# Antibody Fv variants against a metagenomic tail protein

This site, on a tail protein from metagenomes, asks a binder to cover nonpolar side chains while accommodating the acids and amides among them. Its strands and loops present valine, leucine and methionine alongside aspartate, glutamate and glutamine, and any polar group that a binder shields from water needs a new partner.

Target sequence, possibly one domain of the protein: MADELRIGVTMSFEKGGAKARRAEHIEVDVTGDAFNHDVQSVGTTEEQLAQGADLGTPGYCFLKNMDSTNYVEVGSTTGVYDIKLLAGEVALYRHNSATIYAKANTAACLVEYFLIEA

Starting antibody Fv: VH: EVQLVQSGAEVKKPGESLKISCKGSGYDFTKFSIGWVRQMPGKGLEWMGDIIPAYSYITYSEKFKVQVTISADKSISTAYLQWSSLKASDTAMYYCARRNYYIHYGHGLALDYWGQGTLVTVSS VL: DIVMTQTPLSLSVTPGQPASISCRSSQSLFYSRGSTNLHWYLQKPGQSPQLLIYKVSNRFSGVPDRFSGSGSGTDFTLKISRVEAEDVGVYYCSQHMFLLSTFGQGTKVEIK

Predicted starting complex, target first:
Amino acid sequence: MADELRIGVTMSFEKGGAKARRAEHIEVDVTGDAFNHDVQSVGTTEEQLAQGADLGTPGYCFLKNMDSTNYVEVGSTTGVYDIKLLAGEVALYRHNSATIYAKANTAACLVEYFLIEA
Amino acid sequence: EVQLVQSGAEVKKPGESLKISCKGSGYDFTKFSIGWVRQMPGKGLEWMGDIIPAYSYITYSEKFKVQVTISADKSISTAYLQWSSLKASDTAMYYCARRNYYIHYGHGLALDYWGQGTLVTVSS
Amino acid sequence: DIVMTQTPLSLSVTPGQPASISCRSSQSLFYSRGSTNLHWYLQKPGQSPQLLIYKVSNRFSGVPDRFSGSGSGTDFTLKISRVEAEDVGVYYCSQHMFLLSTFGQGTKVEIK
Repeated sequence: MADELRIGVTMSFEKGGAKARRAEHIEVDVTGDAFNHDVQSVGTTEEQLAQGADLGTPGYCFLKNMDSTNYVEVGSTTGVYDIKLLAGEVALYRHNSATIYAKANTAACLVEYFLIEA
Repeated sequence: EVQLVQSGAEVKKPGESLKISCKGSGYDFTKFSIGWVRQMPGKGLEWMGDIIPAYSYITYSEKFKVQVTISADKSISTAYLQWSSLKASDTAMYYCARRNYYIHYGHGLALDYWGQGTLVTVSS
Repeated sequence: DIVMTQTPLSLSVTPGQPASISCRSSQSLFYSRGSTNLHWYLQKPGQSPQLLIYKVSNRFSGVPDRFSGSGSGTDFTLKISRVEAEDVGVYYCSQHMFLLSTFGQGTKVEIK
């Protein structure tokens, strides 16, 4: 089984005459067979992103902070947040624990997330 | 008092377009989703899709994804269900209903208040 | 898709007698946050559906206490302790997980 997950990313930066661009297209074999796609209103008190019982351990995940103003912090351990999503920002990465924790700064943020079982 | 008021019954011919409406009142329209539910004559309920008007975020049932378009105009607290080309098999009652998306407690993700329905009849 | 299966599909009840409707999901409806979005609706003859029970066991405003819901995981039950004439109609269970909803087939409840 190959190519169950396909990821395409492009990052282009141009400022003050400096230019950098990266484009990557990867195909990932996925051992698990479950996924969750959901939205959650993440409050200012730390909470877990909900995941269904049939999703074992999260692997690759896509997160989007849909708020227009406030930011969300995301982490693998309570109280520790390695990812910060400003208004409208996204993250695409392989999560490194069984649980995803998130917390908004000053008001709740609607977060869209897509979790692929590891 | 939460109310969802739908546009009136429609009689159409195959191939015609149609846009029906659902107007919410008595609550902050931008704090909730609107879901659309079909009921074919003598049949059960089928979920068609949801919209979160505040974000124009739309989720379709796979069955209906290419058959209808869901939209909203939050400035007038109104959601829409639209066909570009009706078929006789689209004859049904169509309900809109409200769902919470913003706060994870309360009635949860239940369809807590329902519109009165719009009967759509498509006959050749 | 999560398939919701109701049994029975039709039920004829003597007034004042209990009724029980089963709803089974094709996969667990448990979220890690502890909420189970399994809901019950009643559609009386000629009317729009109305919310009856939300999140397995919570009665919606105005719903009489003769209605109760229970269950977990994949198996859920709606009970009416004493059926009254006003309880006739079609009862639907429904789930909402992963941005998607599905309804059971419906259970028609009649008075005999």

The structures and binding effects described here, however plausible, are computed rather than measured. Numbering is sequential along each chain; antibody residues are marked VH or VL, and all others belong to the target.

At the start, VH Y55, VH Y57 and VH Y101 together cover target V39, M66 and L110. In CDR-L1, VL F30, VL Y31 and VL S32 follow the target loop from Q48 to A53, while VL F98 and VL L99 in CDR-L3 lie along the strand from N36 to V39. Each variant is made from, and compared with, the best design so far, called the working design.

1. Introducing F to L at VL position 30 is predicted to raise binding to the target. Both residues rest against target A53 and form a main-chain hydrogen bond with it, so the contacts do not explain the gain. Leucine may simply fit better beside so small a partner. This variant becomes the working design.

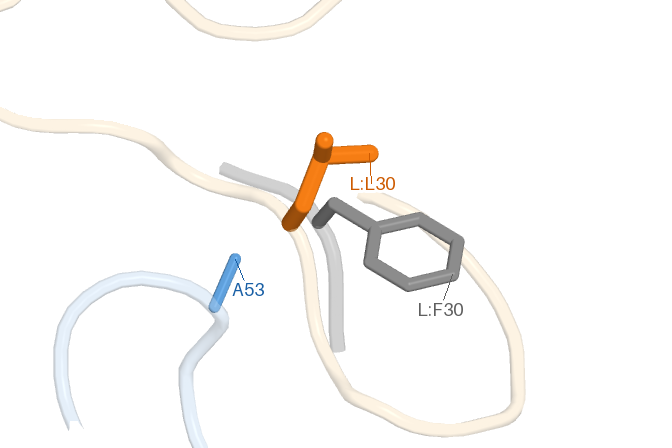
VL F to L at position 30 beside target A53, with the old side chain gray, the new one orange and the target blue. Dashes in these pictures mark polar contacts in a single prediction; the text follows the consensus of the predictions, so the two can differ.

2. For S to H at VL position 32 with L to E at VL position 99, predicted binding is far lower. In the working design, VL S32 hydrogen-bonds to target Q48 and the Q51 backbone, and VL L99 lies against H37, D38 and V39. The variant cannot be placed reliably, so its contacts are unknown. A glutamate near D38 could be repelled, and histidine could crowd the loop, but the effects are not separated. Neither mutation is kept.

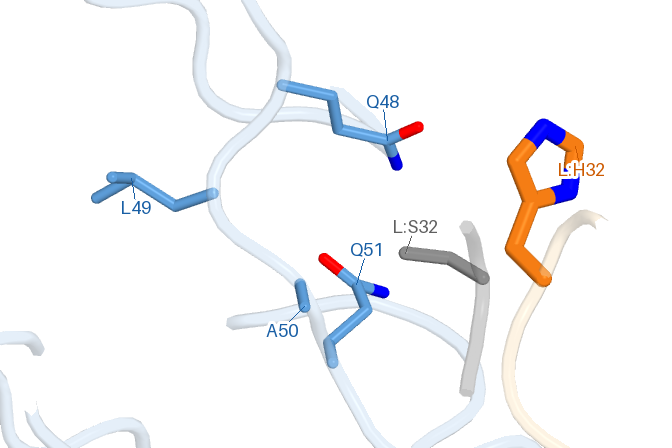
VL S to H at position 32, with the variant overlaid on the earlier pose near target Q48, L49, A50 and Q51.

3. The modelled interface after L to W at VL position 30 is plausibly less stable. Tryptophan keeps the same packing and backbone hydrogen bond with target A53, gaining no partner for its extra bulk. Leucine outranks both aromatics here, which suggests a preference for a smaller side chain that the contacts alone do not reveal. VL L30 stays.

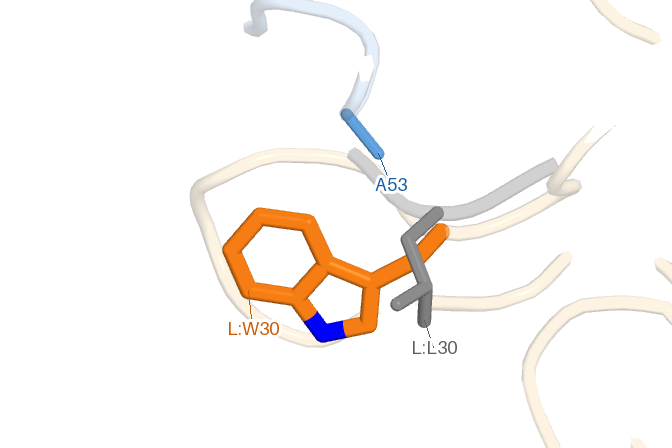
VL L to W at position 30, next to target A53.

4. With I to F at VH position 52 and R to N at VL position 33, predicted binding improves. In CDR-H2, VH I52 only grazes target V39 and L110, whereas phenylalanine settles against V39 and M66. In CDR-L1, asparagine keeps contact with A50 but gives up arginine's salt bridge to E47 and its contacts with Q48. Elsewhere, VH K31 pairs with D67, VH Y101 reaches V39 and VH Y102 reaches A108, while VH Y55 leaves L110 and VH Y57 leaves V39 and M66. The gain could come from either mutation or from the wider repacking. Both enter the working design.

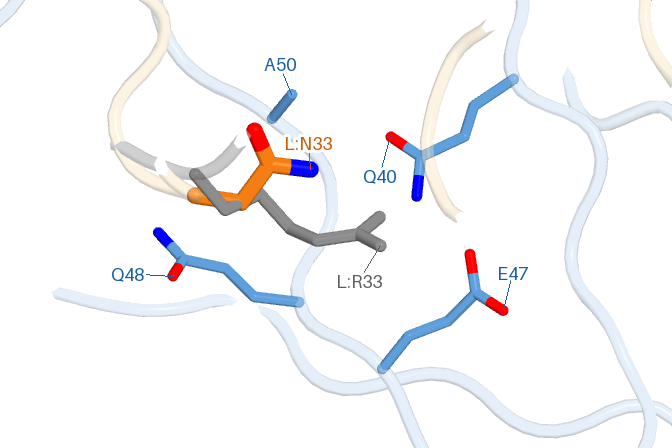
VL R to N at position 33, with target Q40, E47, Q48 and A50.

5. Introduce Y to S at VH position 57 and L to Y at VL position 99, and the prediction is a steep decline in binding. Serine loses the hydrogen bond from VH Y57 to target H37 and finds no lasting contact, and VH F52 slips off V39. VL Y99 still covers H37, D38 and V39 and extends to E112. Losing the VH tyrosine is the more visible cost, although the larger VL residue may also disturb the fit. Both mutations are dropped.

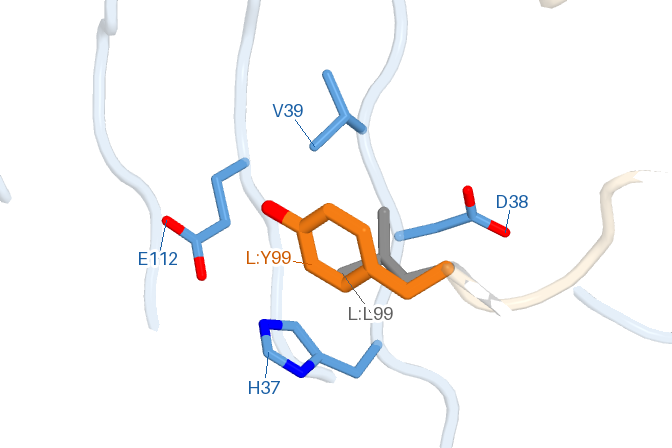
VL L to Y at position 99, with target H37, D38, V39 and E112.

6. Introducing Y to A at VH position 101 and Y to F at VH position 102 is expected to leave binding about the same. In CDR-H3, alanine only brushes target S41 and L110, where tyrosine covered V39 and L110. VH F102 keeps L110, trades A108 for V39 and Q40, and makes a backbone hydrogen bond with S41. VH Y55 and VH Y57 recover their starting packing, while VH F52 loses V39 and M66 and VH K31 loses its salt bridge. Neighboring rings seem able to cover for one another on this patch. The working design is unchanged.

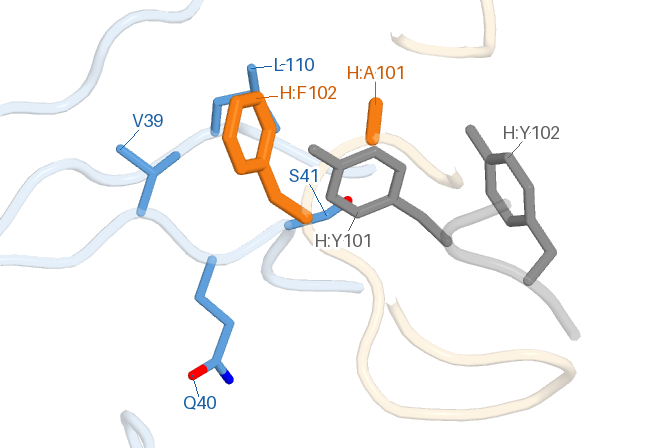
VH Y to A at position 101 and Y to F at position 102, with the old binder overlaid on the new pose near target V39, Q40, S41 and L110.

7. For Y to H at VL position 31 with F to N at VL position 98, computed binding is much lower. Histidine stays against target A50 and Q51 and bonds to the Q51 backbone, but lacks tyrosine's hydrogen bond and packing with D38. VL N98 gives up G52 while bonding to N36 and the H37 backbone. Further hydrogen bonds appear at VH Y55, VH Y57 and VL L30, yet apparently cannot make up for the larger rings. The variant is set aside.

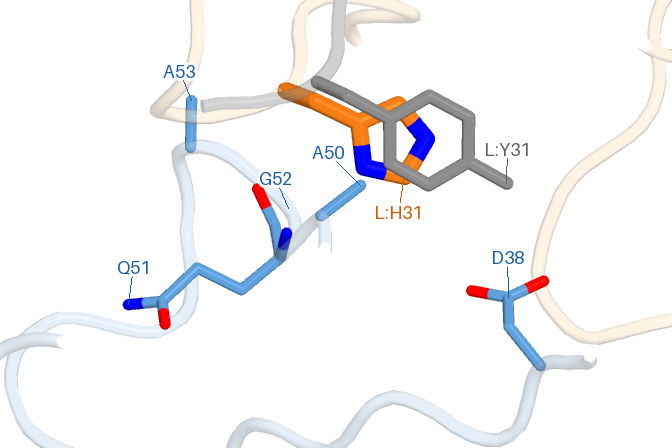
VL Y to H at position 31, with target D38 and A50 through A53.

8. After Y to L at VL position 31 and S to G at VL position 32, the predicted interface is plausibly less stable. Leucine holds only target A50, losing D38 and Q51. Glycine preserves the main-chain bond to Q51 but loses serine's packing and additional hydrogen bond there. New contacts from VL N33 to Q48 and VL F98 to D38 do not appear to compensate. Each mutation removes a hydrogen-bonding hydroxyl, so either could contribute, and neither is kept.

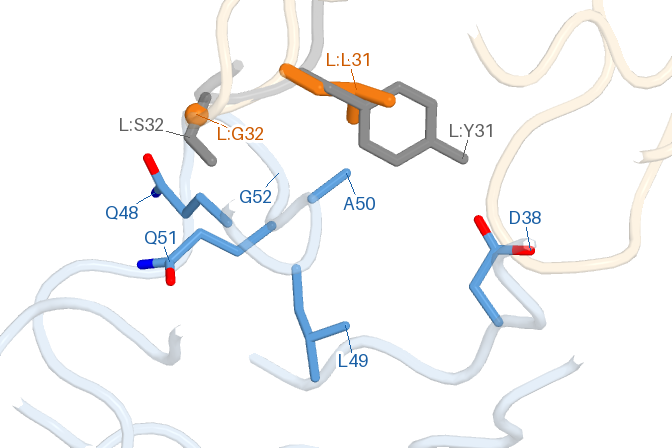
VL Y to L at position 31 and S to G at position 32, with target D38 and Q48 through G52.

9. The mutations here are H to Y at VH position 107 and M to Y at VL position 97: predicted binding worsens sharply. VH H107 in CDR-H3 sits against target Q40 and A50, where its replacement makes no consistent contact. VL position 97 in CDR-L3 stays marginal, skimming G52 and A53 instead of D38 and G52. VL F98 gains packing, but VL Y31 no longer lies against D38 and Q51, and VL N33 leaves A50. The added bulk may displace neighboring loops. The working design stands.

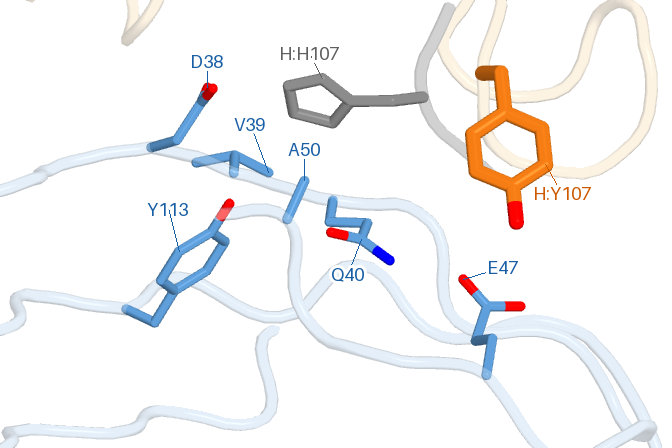
VH H to Y at position 107, with target residues including Q40, E47 and A50.

10. Introduce F to I at VH position 52 and I to K at VH position 103, and what you get is an improvement in predicted binding. The restored VH I52 touches target L110 in place of V39 and M66. VH I103 has no stable partner, whereas lysine lies against S41 and forms a salt bridge with E47. VH Y55 adds D67 and L110 and VH Y57 adds V39, while the VH K31 salt bridge and the contacts of VH H107 with Q40 and VL N33 with A50 disappear. Charge pairing with E47 is a reasonable explanation, though lysine is not tested alone. Both mutations are carried forward.

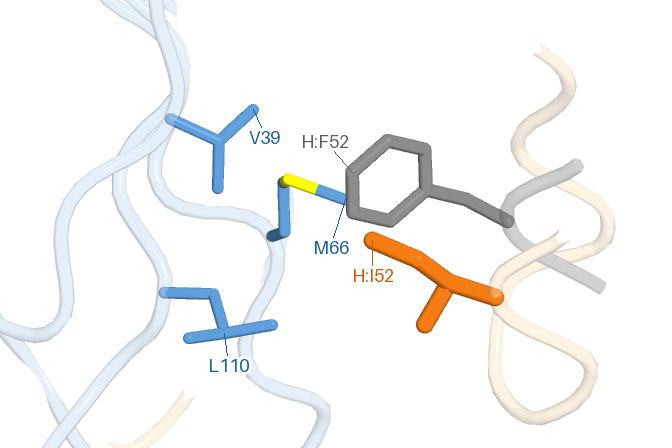
VH F to I at position 52, with target V39, M66 and L110.

11. Introducing F to N at VL position 98 alone is predicted to lower binding. As in variant 7, asparagine hydrogen-bonds to target N36 and the H37 backbone and keeps the main-chain bond to D38, but loses G52. The new bonds probably do little more than replace bonds to water, while the nonpolar cover of the ring is forfeited. VL F98 is retained.

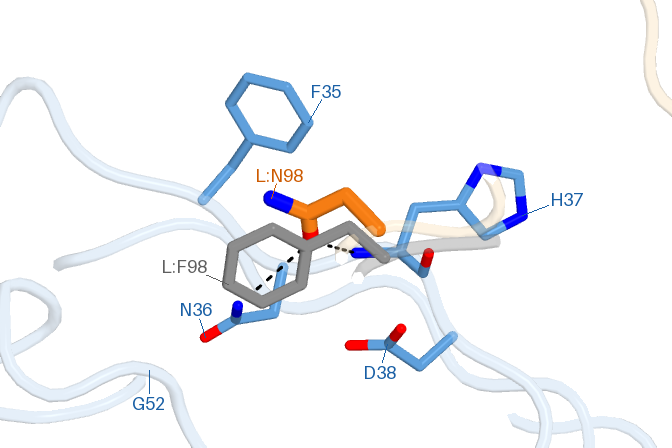
VL F to N at position 98, with target F35 through D38 and G52.

12. For H to K at VH position 104 with F to M at VL position 98, modelled binding is roughly steady. Neither residue at VH position 104 engages the target consistently. VL M98 keeps the packing with target N36 and the backbone bond to D38, but also loses G52. Unless the lysine hides a cost, this suggests that a sizeable nonpolar side chain matters more than the G52 contact itself. The variant is not adopted.

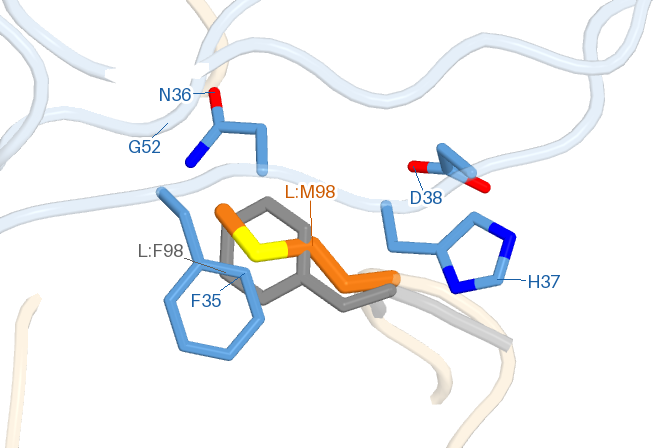
VL F to M at position 98, with target F35 through D38 and G52.

13. The computed interface after Y to N at VH position 55 and Y to G at VH position 102 is plausibly far less stable. Asparagine retains target M66 but loses D67 and L110; glycine abandons A108 and L110 and hardly reaches S41. VH I52 picks up V39 and M66 and VH K31 pairs with D67, while VH Y57 leaves V39. Stripping both rings from around L110 may exceed what their neighbors can cover, and glycine may also loosen CDR-H3. Both tyrosines stay.

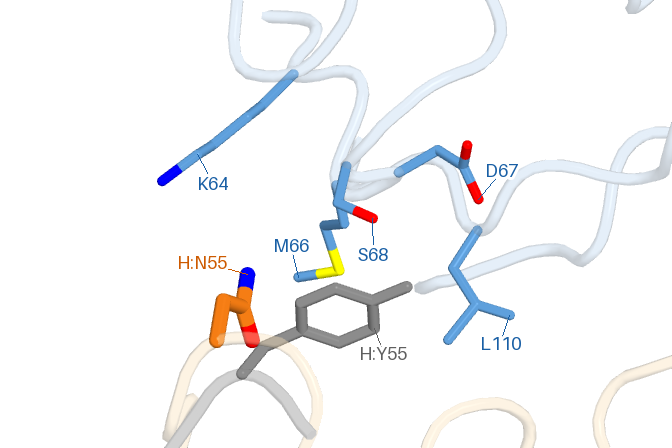
VH Y to N at position 55, with target K64, M66, D67, S68 and L110.

14. With Y to V at VH position 101 and F to T at VL position 98, predicted binding worsens greatly. The original rings cover target V39 and L110 from VH, and N36 and G52 from VL. No dependable structure emerges for the variant, so contacts cannot settle the cause. Alanine is tolerated at VH position 101 in variant 6, which casts some suspicion on the small, polar threonine, although that earlier background differs. Neither mutation is kept.

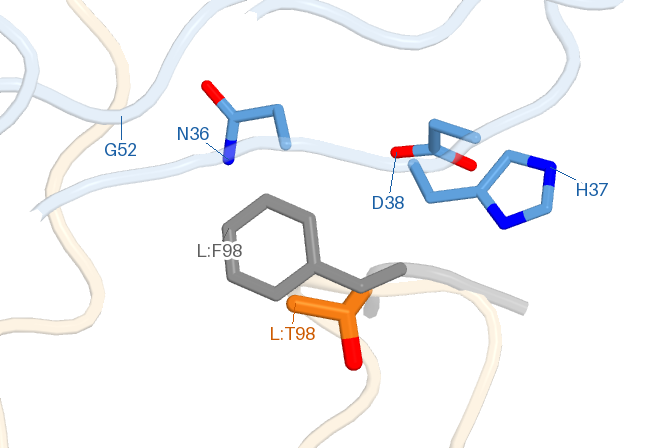
VL F to T at position 98, with target N36, H37, D38 and G52.

15. Introduce L to I at VH position 109 and S to G at VL position 32, and the expected result is a decline in binding. VH position 109, in CDR-H3, has no persistent target contact with either residue. Glycine again keeps only the main-chain bond to target Q51, while VL N33 regains A50. The parallel with variant 8 points to the missing serine side chain, though an indirect VH effect remains possible. The working design is retained.

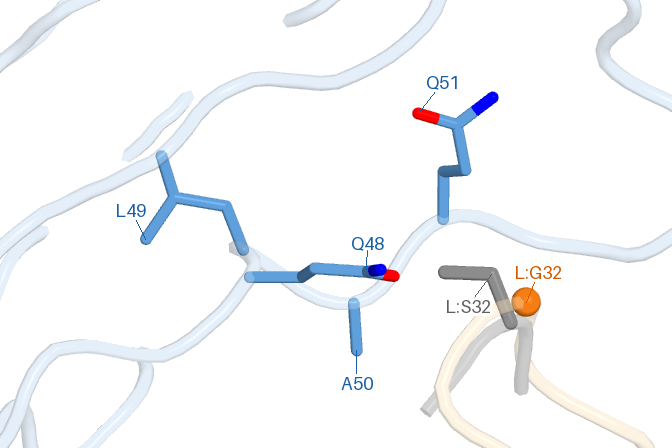
VL S to G at position 32, with target Q48 through Q51.

16. Introducing S to F at VL position 32 is predicted to lower binding greatly. Phenylalanine keeps the packing and main-chain bond with target Q51 but lacks serine's extra bond to that backbone. Changes extend into VH: VH K103 gains contacts with D38, V39 and A50, while VH Y55 loses D67, VH Y57 its bond to H37, and VH Y101 its hold on V39. A ring at this close approach probably forces the Fv to shift. VL S32 stays.

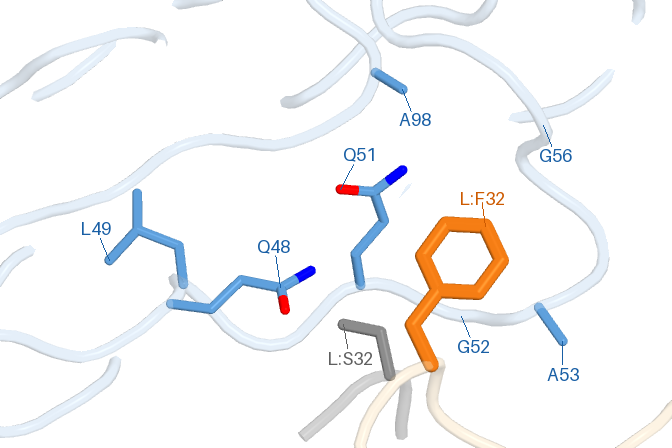
VL S to F at position 32, with target residues including Q48, L49, Q51 and G52.

Variant 10 is the best design overall, with predicted binding far better than the start and a moderately confident modelled interface. It carries F to L at VL position 30, R to N at VL position 33 and I to K at VH position 103.

Final sequence: VH: EVQLVQSGAEVKKPGESLKISCKGSGYDFTKFSIGWVRQMPGKGLEWMGDIIPAYSYITYSEKFKVQVTISADKSISTAYLQWSSLKASDTAMYYCARRNYYKHYGHGLALDYWGQGTLVTVSS VL: DIVMTQTPLSLSVTPGQPASISCRSSQSLLYSNGSTNLHWYLQKPGQSPQLLIYKVSNRFSGVPDRFSGSGSGTDFTLKISRVEAEDVGVYYCSQHMFLLSTFGQGTKVEIK

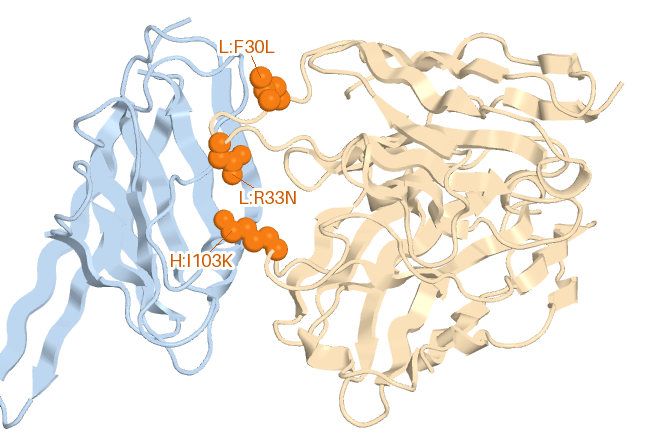
The final complex, with the target pale blue, the binder pale orange and side chains that differ from the start as orange spheres.

Along the target loop from Q48 to A53, the predictions favor a close backbone fit, with leucine rather than an aromatic at VL position 30 and a small, hydrogen-bonding serine at VL position 32. Toward the strand from N36 to V39, they favor VL Y31 reaching D38, a sizeable nonpolar residue at VL position 98, and VL L99. Over V39, M66 and L110, they favor aromatic cover from VH positions 55, 57 and 102, with VH Y57 also bonding to H37 and E112 and some apparent latitude at VH position 101. Lysine at VH position 103 offers E47 a partner. Only VL positions 30, 32 and 98 are tested singly, so the other preferences are less certain.

The predictions argue against bulk or glycine at VL position 32, small polar residues at VL position 98, an acid near target D38, tyrosines together at VH position 107 and VL position 97, and removing VH Y55 and VH Y102 at once. They also caution against giving up nonpolar packing for extra hydrogen bonds.